# A Minibinder for a DUF4232 Domain-Containing Protein

The starting design is an 84-residue minibinder built from strands and helices, with no reliably modelled position on its target, a DUF4232 domain-containing protein from Intrasporangiaceae. All structures and binding outcomes here are computed, not measured.

Target sequence: MPFLRASTATVEGAAGSRYLTIRLTNGSSSSCHMVGYPGVSIVARDRRSQVGAAANRDTSARPVGVTLPPHGSTTFVLRVTQALNYPATTCQPVDAYGYRIYPPGSRTALLLADPDLTGCAKPAVRLMVVRPVGIPAL

Starting design: MYEIEYFLAPAEDGYVFLGFLFRDEDGNEENDIELGILVPASIAAEAEAIARERVERNGYISEDDIEQFMKDAYDRVEAAEAAQ

Each step mutates the running best, initially the starting design, and is compared with it.

## 1. Position 74

With tyrosine 74 to glutamine, the binder is expected to bind about as well as before. Trading this aromatic ring in helix 2 for a polar amide leaves the binder's placement uncertain. The running best stands.

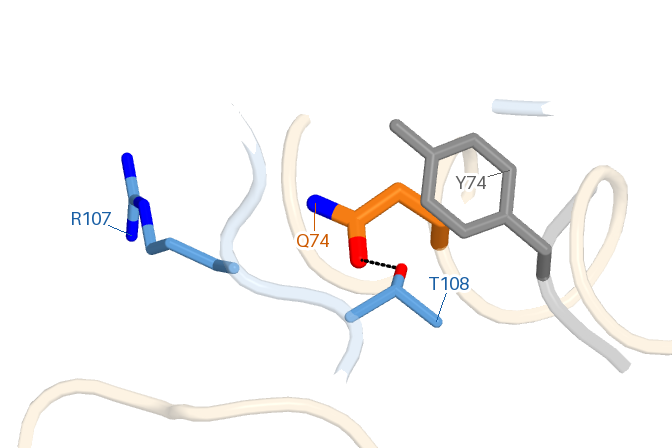
Tyrosine 74 to glutamine near target Arg107 and Thr108, with the old side chain gray, the new one orange and target residues blue. Only one of the repeated predictions is pictured each time, with dashes for its possible hydrogen bonds; the text counts only contacts that most of the models share.

## 2. Positions 35, 70 and 74

Leucine 35 to glutamine, methionine 70 to leucine and tyrosine 74 to glutamine leave predicted affinity essentially unaltered. Strand 3 and helix 2 become more polar overall, but no defined interface emerges, and the mutations are dropped.

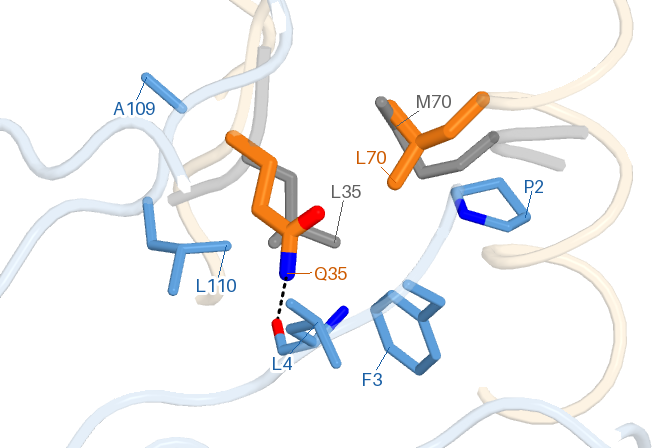
Leucine 35 to glutamine and methionine 70 to leucine, with target Phe3, Ala109 and Leu110.

## 3. Position 63

According to the structural model, glutamate 63 to valine leaves binding much the same. Helix 2 loses a negative charge, the binder still finds no settled position, and Glu63 stays.

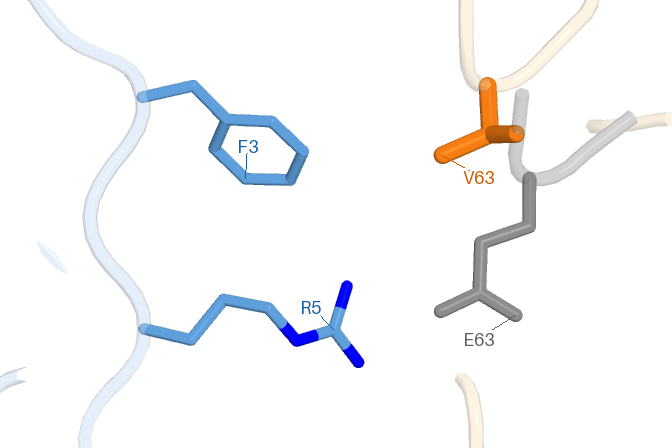
Glutamate 63 to valine, with target Phe3 and Arg5.

## 4. Position 32

Aspartate 32 to alanine appears, in the model, to impair binding. It removes a carboxylate from a binder loop, but neither version docks convincingly, so contacts cannot explain the loss. Asp32 is retained.

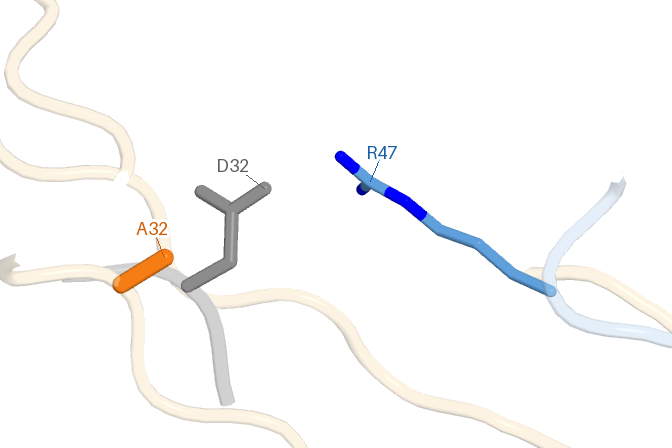
Aspartate 32 to alanine, with target Arg47.

## 5. Positions 12, 17 and 34

Consider glutamate 12 to aspartate, phenylalanine 17 to histidine and glutamate 34 to valine, which together greatly improve predicted binding. The binder now takes a defined position. Its Val34, in strand 3, rests against target Leu111, a hydrophobic partner plausibly better suited to valine than to glutamate. His17, in strand 2, hydrogen-bonds to target Arg100 and Tyr102, while Asp12, in strand 1, grazes target Gln50 and Ala54. No single mutation can take the credit, and all three enter the running best.

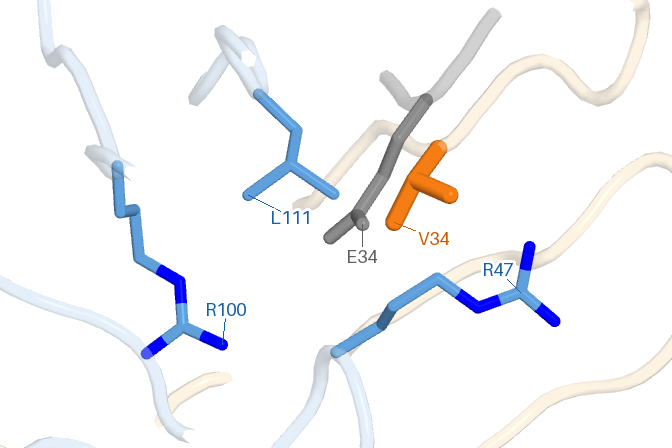
Glutamate 34 to valine, with target Arg47, Arg100 and Leu111.

## 6. Positions 7, 11 and 34

With phenylalanine 7 to methionine, alanine 11 to serine and valine 34 to leucine, the binder is expected to bind far less tightly. In the running best, strand 1 lays Phe7 against target Arg48 and brings Ala11 just within reach of target Gln50, while Val34 meets target Leu111. The variant loses its defined position and is discarded. The missing ring or the bulkier leucine could be responsible.

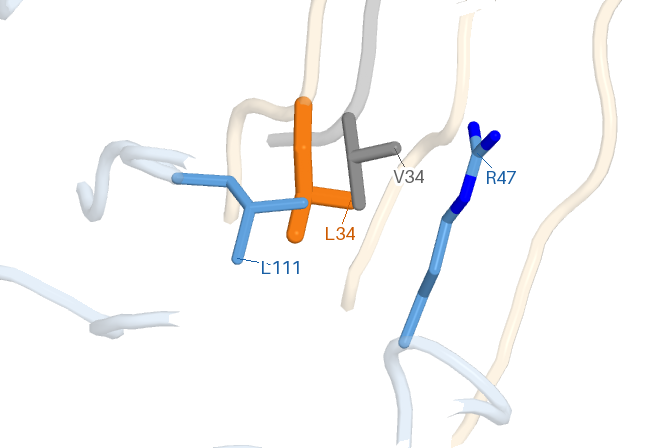
Valine 34 to leucine, with target Arg47 and Leu111.

## 7. Positions 11, 17 and 38

Predicted affinity is compromised by alanine 11 to leucine, histidine 17 to glutamine and leucine 38 to alanine. Binder Gln17 still leans on target Arg100 but lacks histidine's hydrogen bonds. Ala38, in strand 3, keeps its backbone pairing with target Arg107 but gives up leucine's packing against it, and Leu11 only skims the target. New backbone hydrogen bonds to target Arg107 and Leu111 apparently do not compensate. None of the mutations is kept.

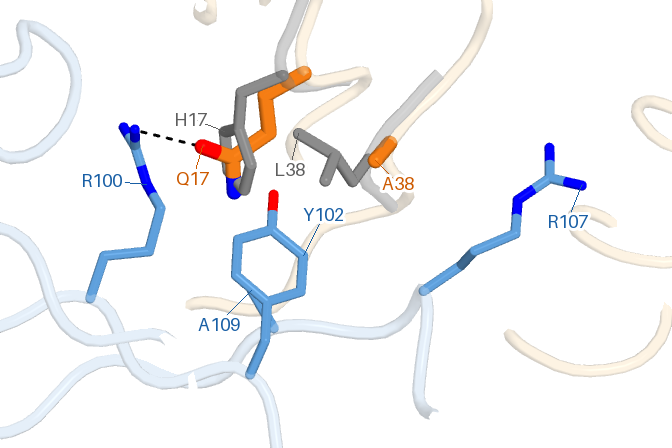
Histidine 17 to glutamine and leucine 38 to alanine, with target Arg100, Tyr102 and Arg107.

## 8. Position 34

According to the structural model, valine 34 to methionine decreases binding. The longer side chain keeps contact with target Leu111 and also reaches target Arg47, so lost contacts are not the explanation. Compact, beta-branched valine may simply suit this strand position better, and it stays.

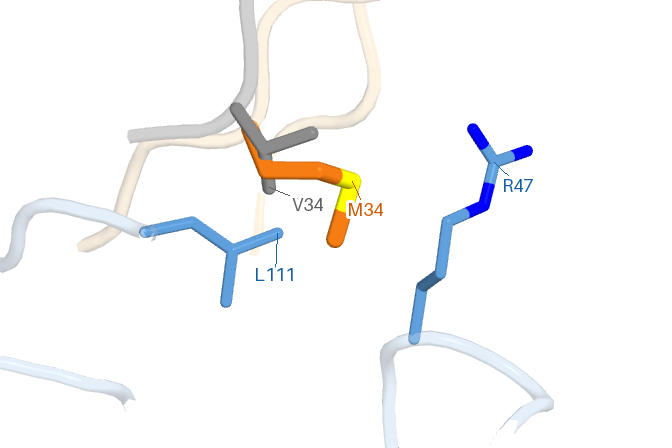
Valine 34 to methionine, with target Arg47 and Leu111.

## 9. Position 17

Histidine 17 to lysine appears to impair modelled binding severely. The binder no longer docks reliably. Histidine lies against target Arg100 and hydrogen-bonds to it and Tyr102; lysine would put a positive charge beside that arginine, and repulsion is a likely cause. His17 remains.

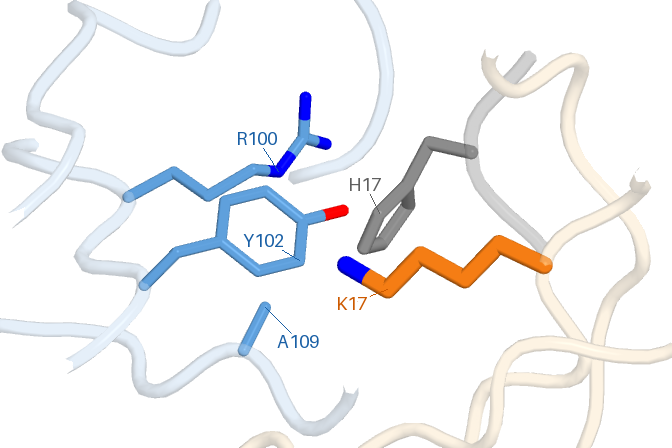
Histidine 17 to lysine, with target Arg100, Tyr102 and Ala109.

## 10. Position 54

Consider arginine 54 to isoleucine, which improves predicted binding. Neither side chain at this helix 1 position makes a lasting contact with the target. The gain may be indirect, through the binder's own fold or its reduced positive charge. Ile54 joins the running best.

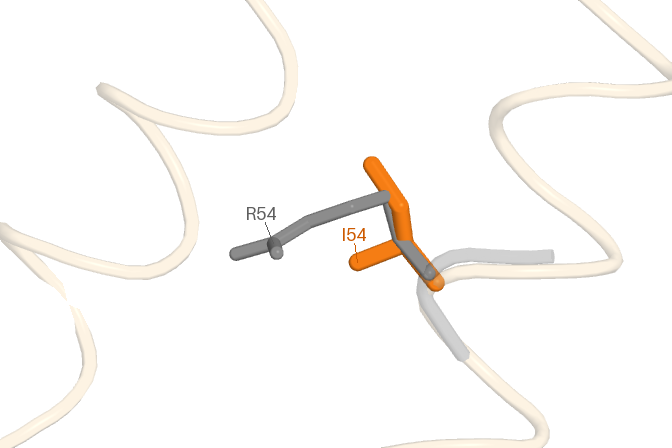
Arginine 54 to isoleucine, with no target residue near enough to be drawn.

## 11. Position 12

With aspartate 12 to tyrosine, the binder is expected to bind less tightly. In the running best, Asp12 hydrogen-bonds to target Gln50, whereas tyrosine merely brushes target Ala54. The ring seems to sacrifice a polar contact without finding a surface to cover, so Asp12 is kept.

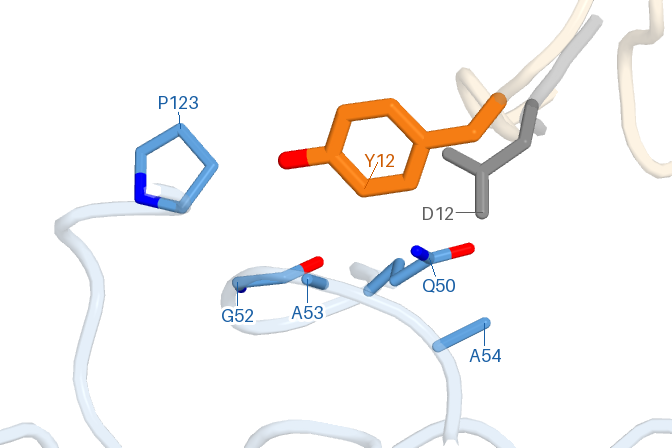
Aspartate 12 to tyrosine, with target Gln50 and Ala54.

## 12. Position 17

Predicted affinity improves with histidine 17 to phenylalanine, which restores the starting residue. The hydrogen bonds disappear, and the ring instead lies against target Arg100, Tyr102 and Ala109. Aromatic packing, perhaps including a cation–π interaction, seems worth more here than polar bonding. This also suggests that the gain in step 5 came from the other mutations. Phe17 is carried forward.

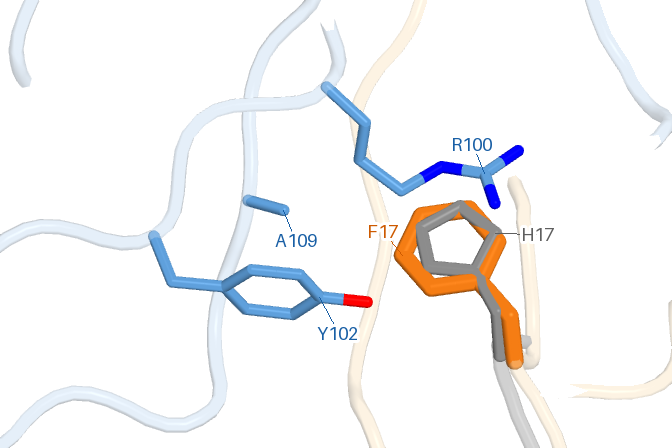
Histidine 17 to phenylalanine, with target Arg100, Tyr102 and Ala109.

## 13. Positions 35 and 36

According to the structural model, leucine 35 to valine with glycine 36 to tyrosine increases binding. Glycine offers only a backbone hydrogen bond to target Ala109. Tyrosine keeps it, packs against target Arg100, Ala109, Leu110 and Leu111, and hydrogen-bonds to the backbone of target Arg47. Val35 makes only glancing contact where leucine pressed on target Phe3 and Leu110.

Elsewhere, binder Glu63 gains a salt bridge to target Arg5, while binder Glu5 loses one to target Arg48, and Phe17 and Leu38 give up some packing. Filling the space above glycine is the likeliest benefit, though the two mutations are not separated. Both enter the running best.

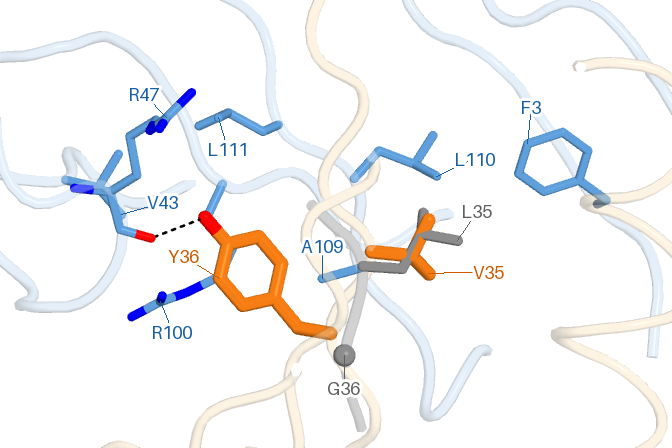
Glycine 36 to tyrosine and leucine 35 to valine, with target Phe3, Arg47, Arg100 and Ala109 to Leu111.

## 14. Positions 17, 32 and 36

Phenylalanine 17 to tyrosine, aspartate 32 to glutamate and tyrosine 36 to glycine appear to impair predicted binding sharply. The binder's placement becomes uncertain, and the set is rejected. Removing Tyr36 strips away extensive packing, but earlier designs dock with glycine there. The added hydroxyl near target Arg100 and Tyr102, or the lengthening of Asp32, which forms a salt bridge with target Arg47, may therefore contribute.

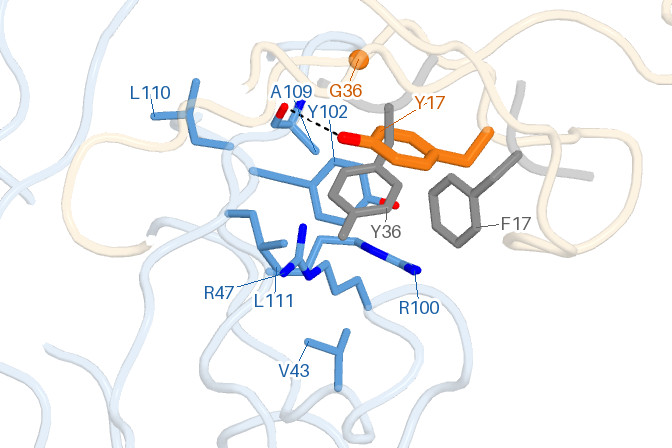
Tyrosine 36 to glycine and phenylalanine 17 to tyrosine, with target Arg47, Arg100, Tyr102 and Leu111.

## 15. Positions 9, 29 and 63

Consider alanine 9 to leucine, glutamate 29 to valine and glutamate 63 to arginine, which greatly worsen predicted binding. No dependable interface remains. In the running best, the loop residue Glu29 packs against target Tyr97 and pairs with target Arg47, and Glu63 pairs with target Arg5. Removing one charge and reversing the other probably does the damage, although leucine could also crowd target Arg48, which Ala9 only grazes. The set is dropped.

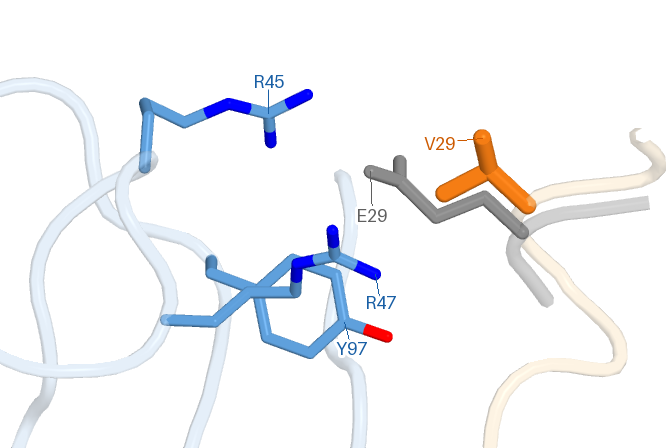
Glutamate 29 to valine, with target Arg45, Arg47 and Tyr97.

## 16. Positions 17, 23 and 34

With phenylalanine 17 to leucine, arginine 23 to phenylalanine and valine 34 to alanine, the binder is expected to bind much less tightly. Leu17 and Ala34 keep their predecessors' partners, and Phe23, in strand 2, removes a positive charge near target Arg47, so the contacts do not explain the drop. The smaller side chains may cover target Arg100, Tyr102 and Leu111 less fully. The running best stands.

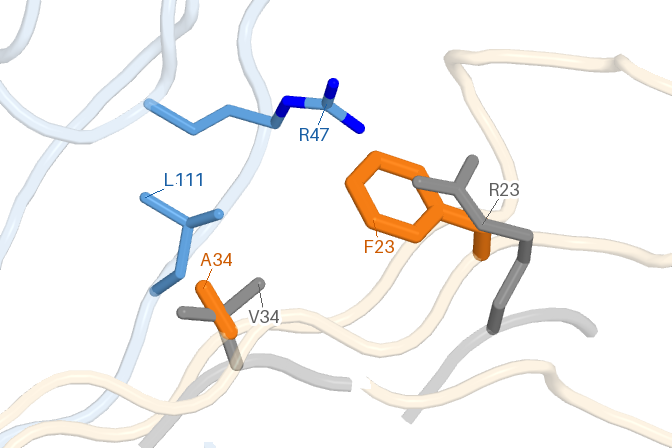
Valine 34 to alanine and arginine 23 to phenylalanine, with target Arg47 and Leu111.

## 17. Positions 21, 23 and 37

Predicted affinity is badly compromised by leucine 21 to tryptophan, arginine 23 to proline and isoleucine 37 to methionine. Binder Trp21 and Met37 press on target Arg47 and Thr108, respectively, where the old residues make only light contact. However, binder Glu29 loses its packing and salt bridge with Arg47. Tryptophan may displace it, and proline, lacking a backbone NH, may distort strand 2. These mutations are discarded.

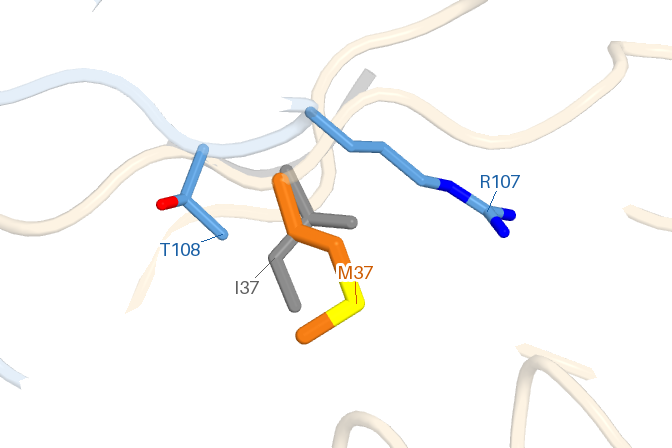
Isoleucine 37 to methionine, with target Arg107 and Thr108.

## What this target wants

The best design is that of step 13, carrying Asp12, Val34, Val35, Tyr36 and Ile54. It has a confidently modelled interface and far better predicted binding than the start.

Final design: MYEIEYFLAPADDGYVFLGFLFRDEDGNEENDIVVYILVPASIAAEAEAIAREIVERNGYISEDDIEQFMKDAYDRVEAAEAAQ

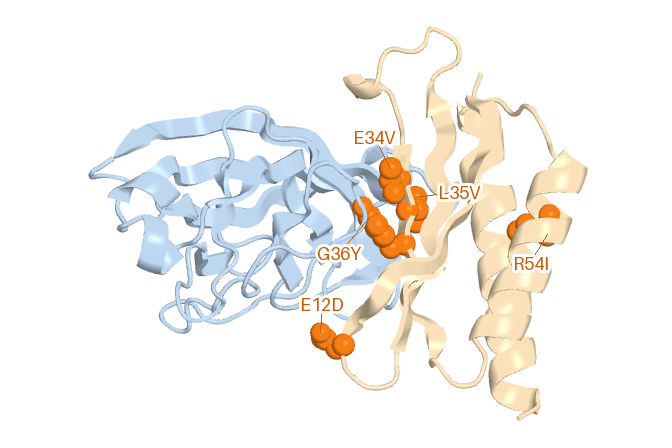
The final complex, with the target pale blue, the binder pale orange and side chains that differ from the start as orange spheres.

The predictions favor a binder strand that pairs, through the backbone of positions 34, 36 and 38, with target Leu111, Ala109 and Arg107. They prefer compact valine at 34, a space-filling tyrosine at 36 and phenylalanine at 17 against target Arg100 and Tyr102. Further packing comes from binder Phe7 on target Arg48, Ile66 and Glu67 on target Phe3, and Tyr74 on target Met1 and Thr108.

Around this core, acidic side chains meet the target's arginines: binder Glu29 and Asp32 pair with Arg47, Glu63 with Arg5, and Glu81 with Arg107. The predictions argue against lysine at 17, methionine at 34 and tyrosine at 12. Less certainly, since the evidence comes from combined mutations, they discourage shrinking the hydrophobic contacts, putting proline in strand 2 or disrupting the salt bridges.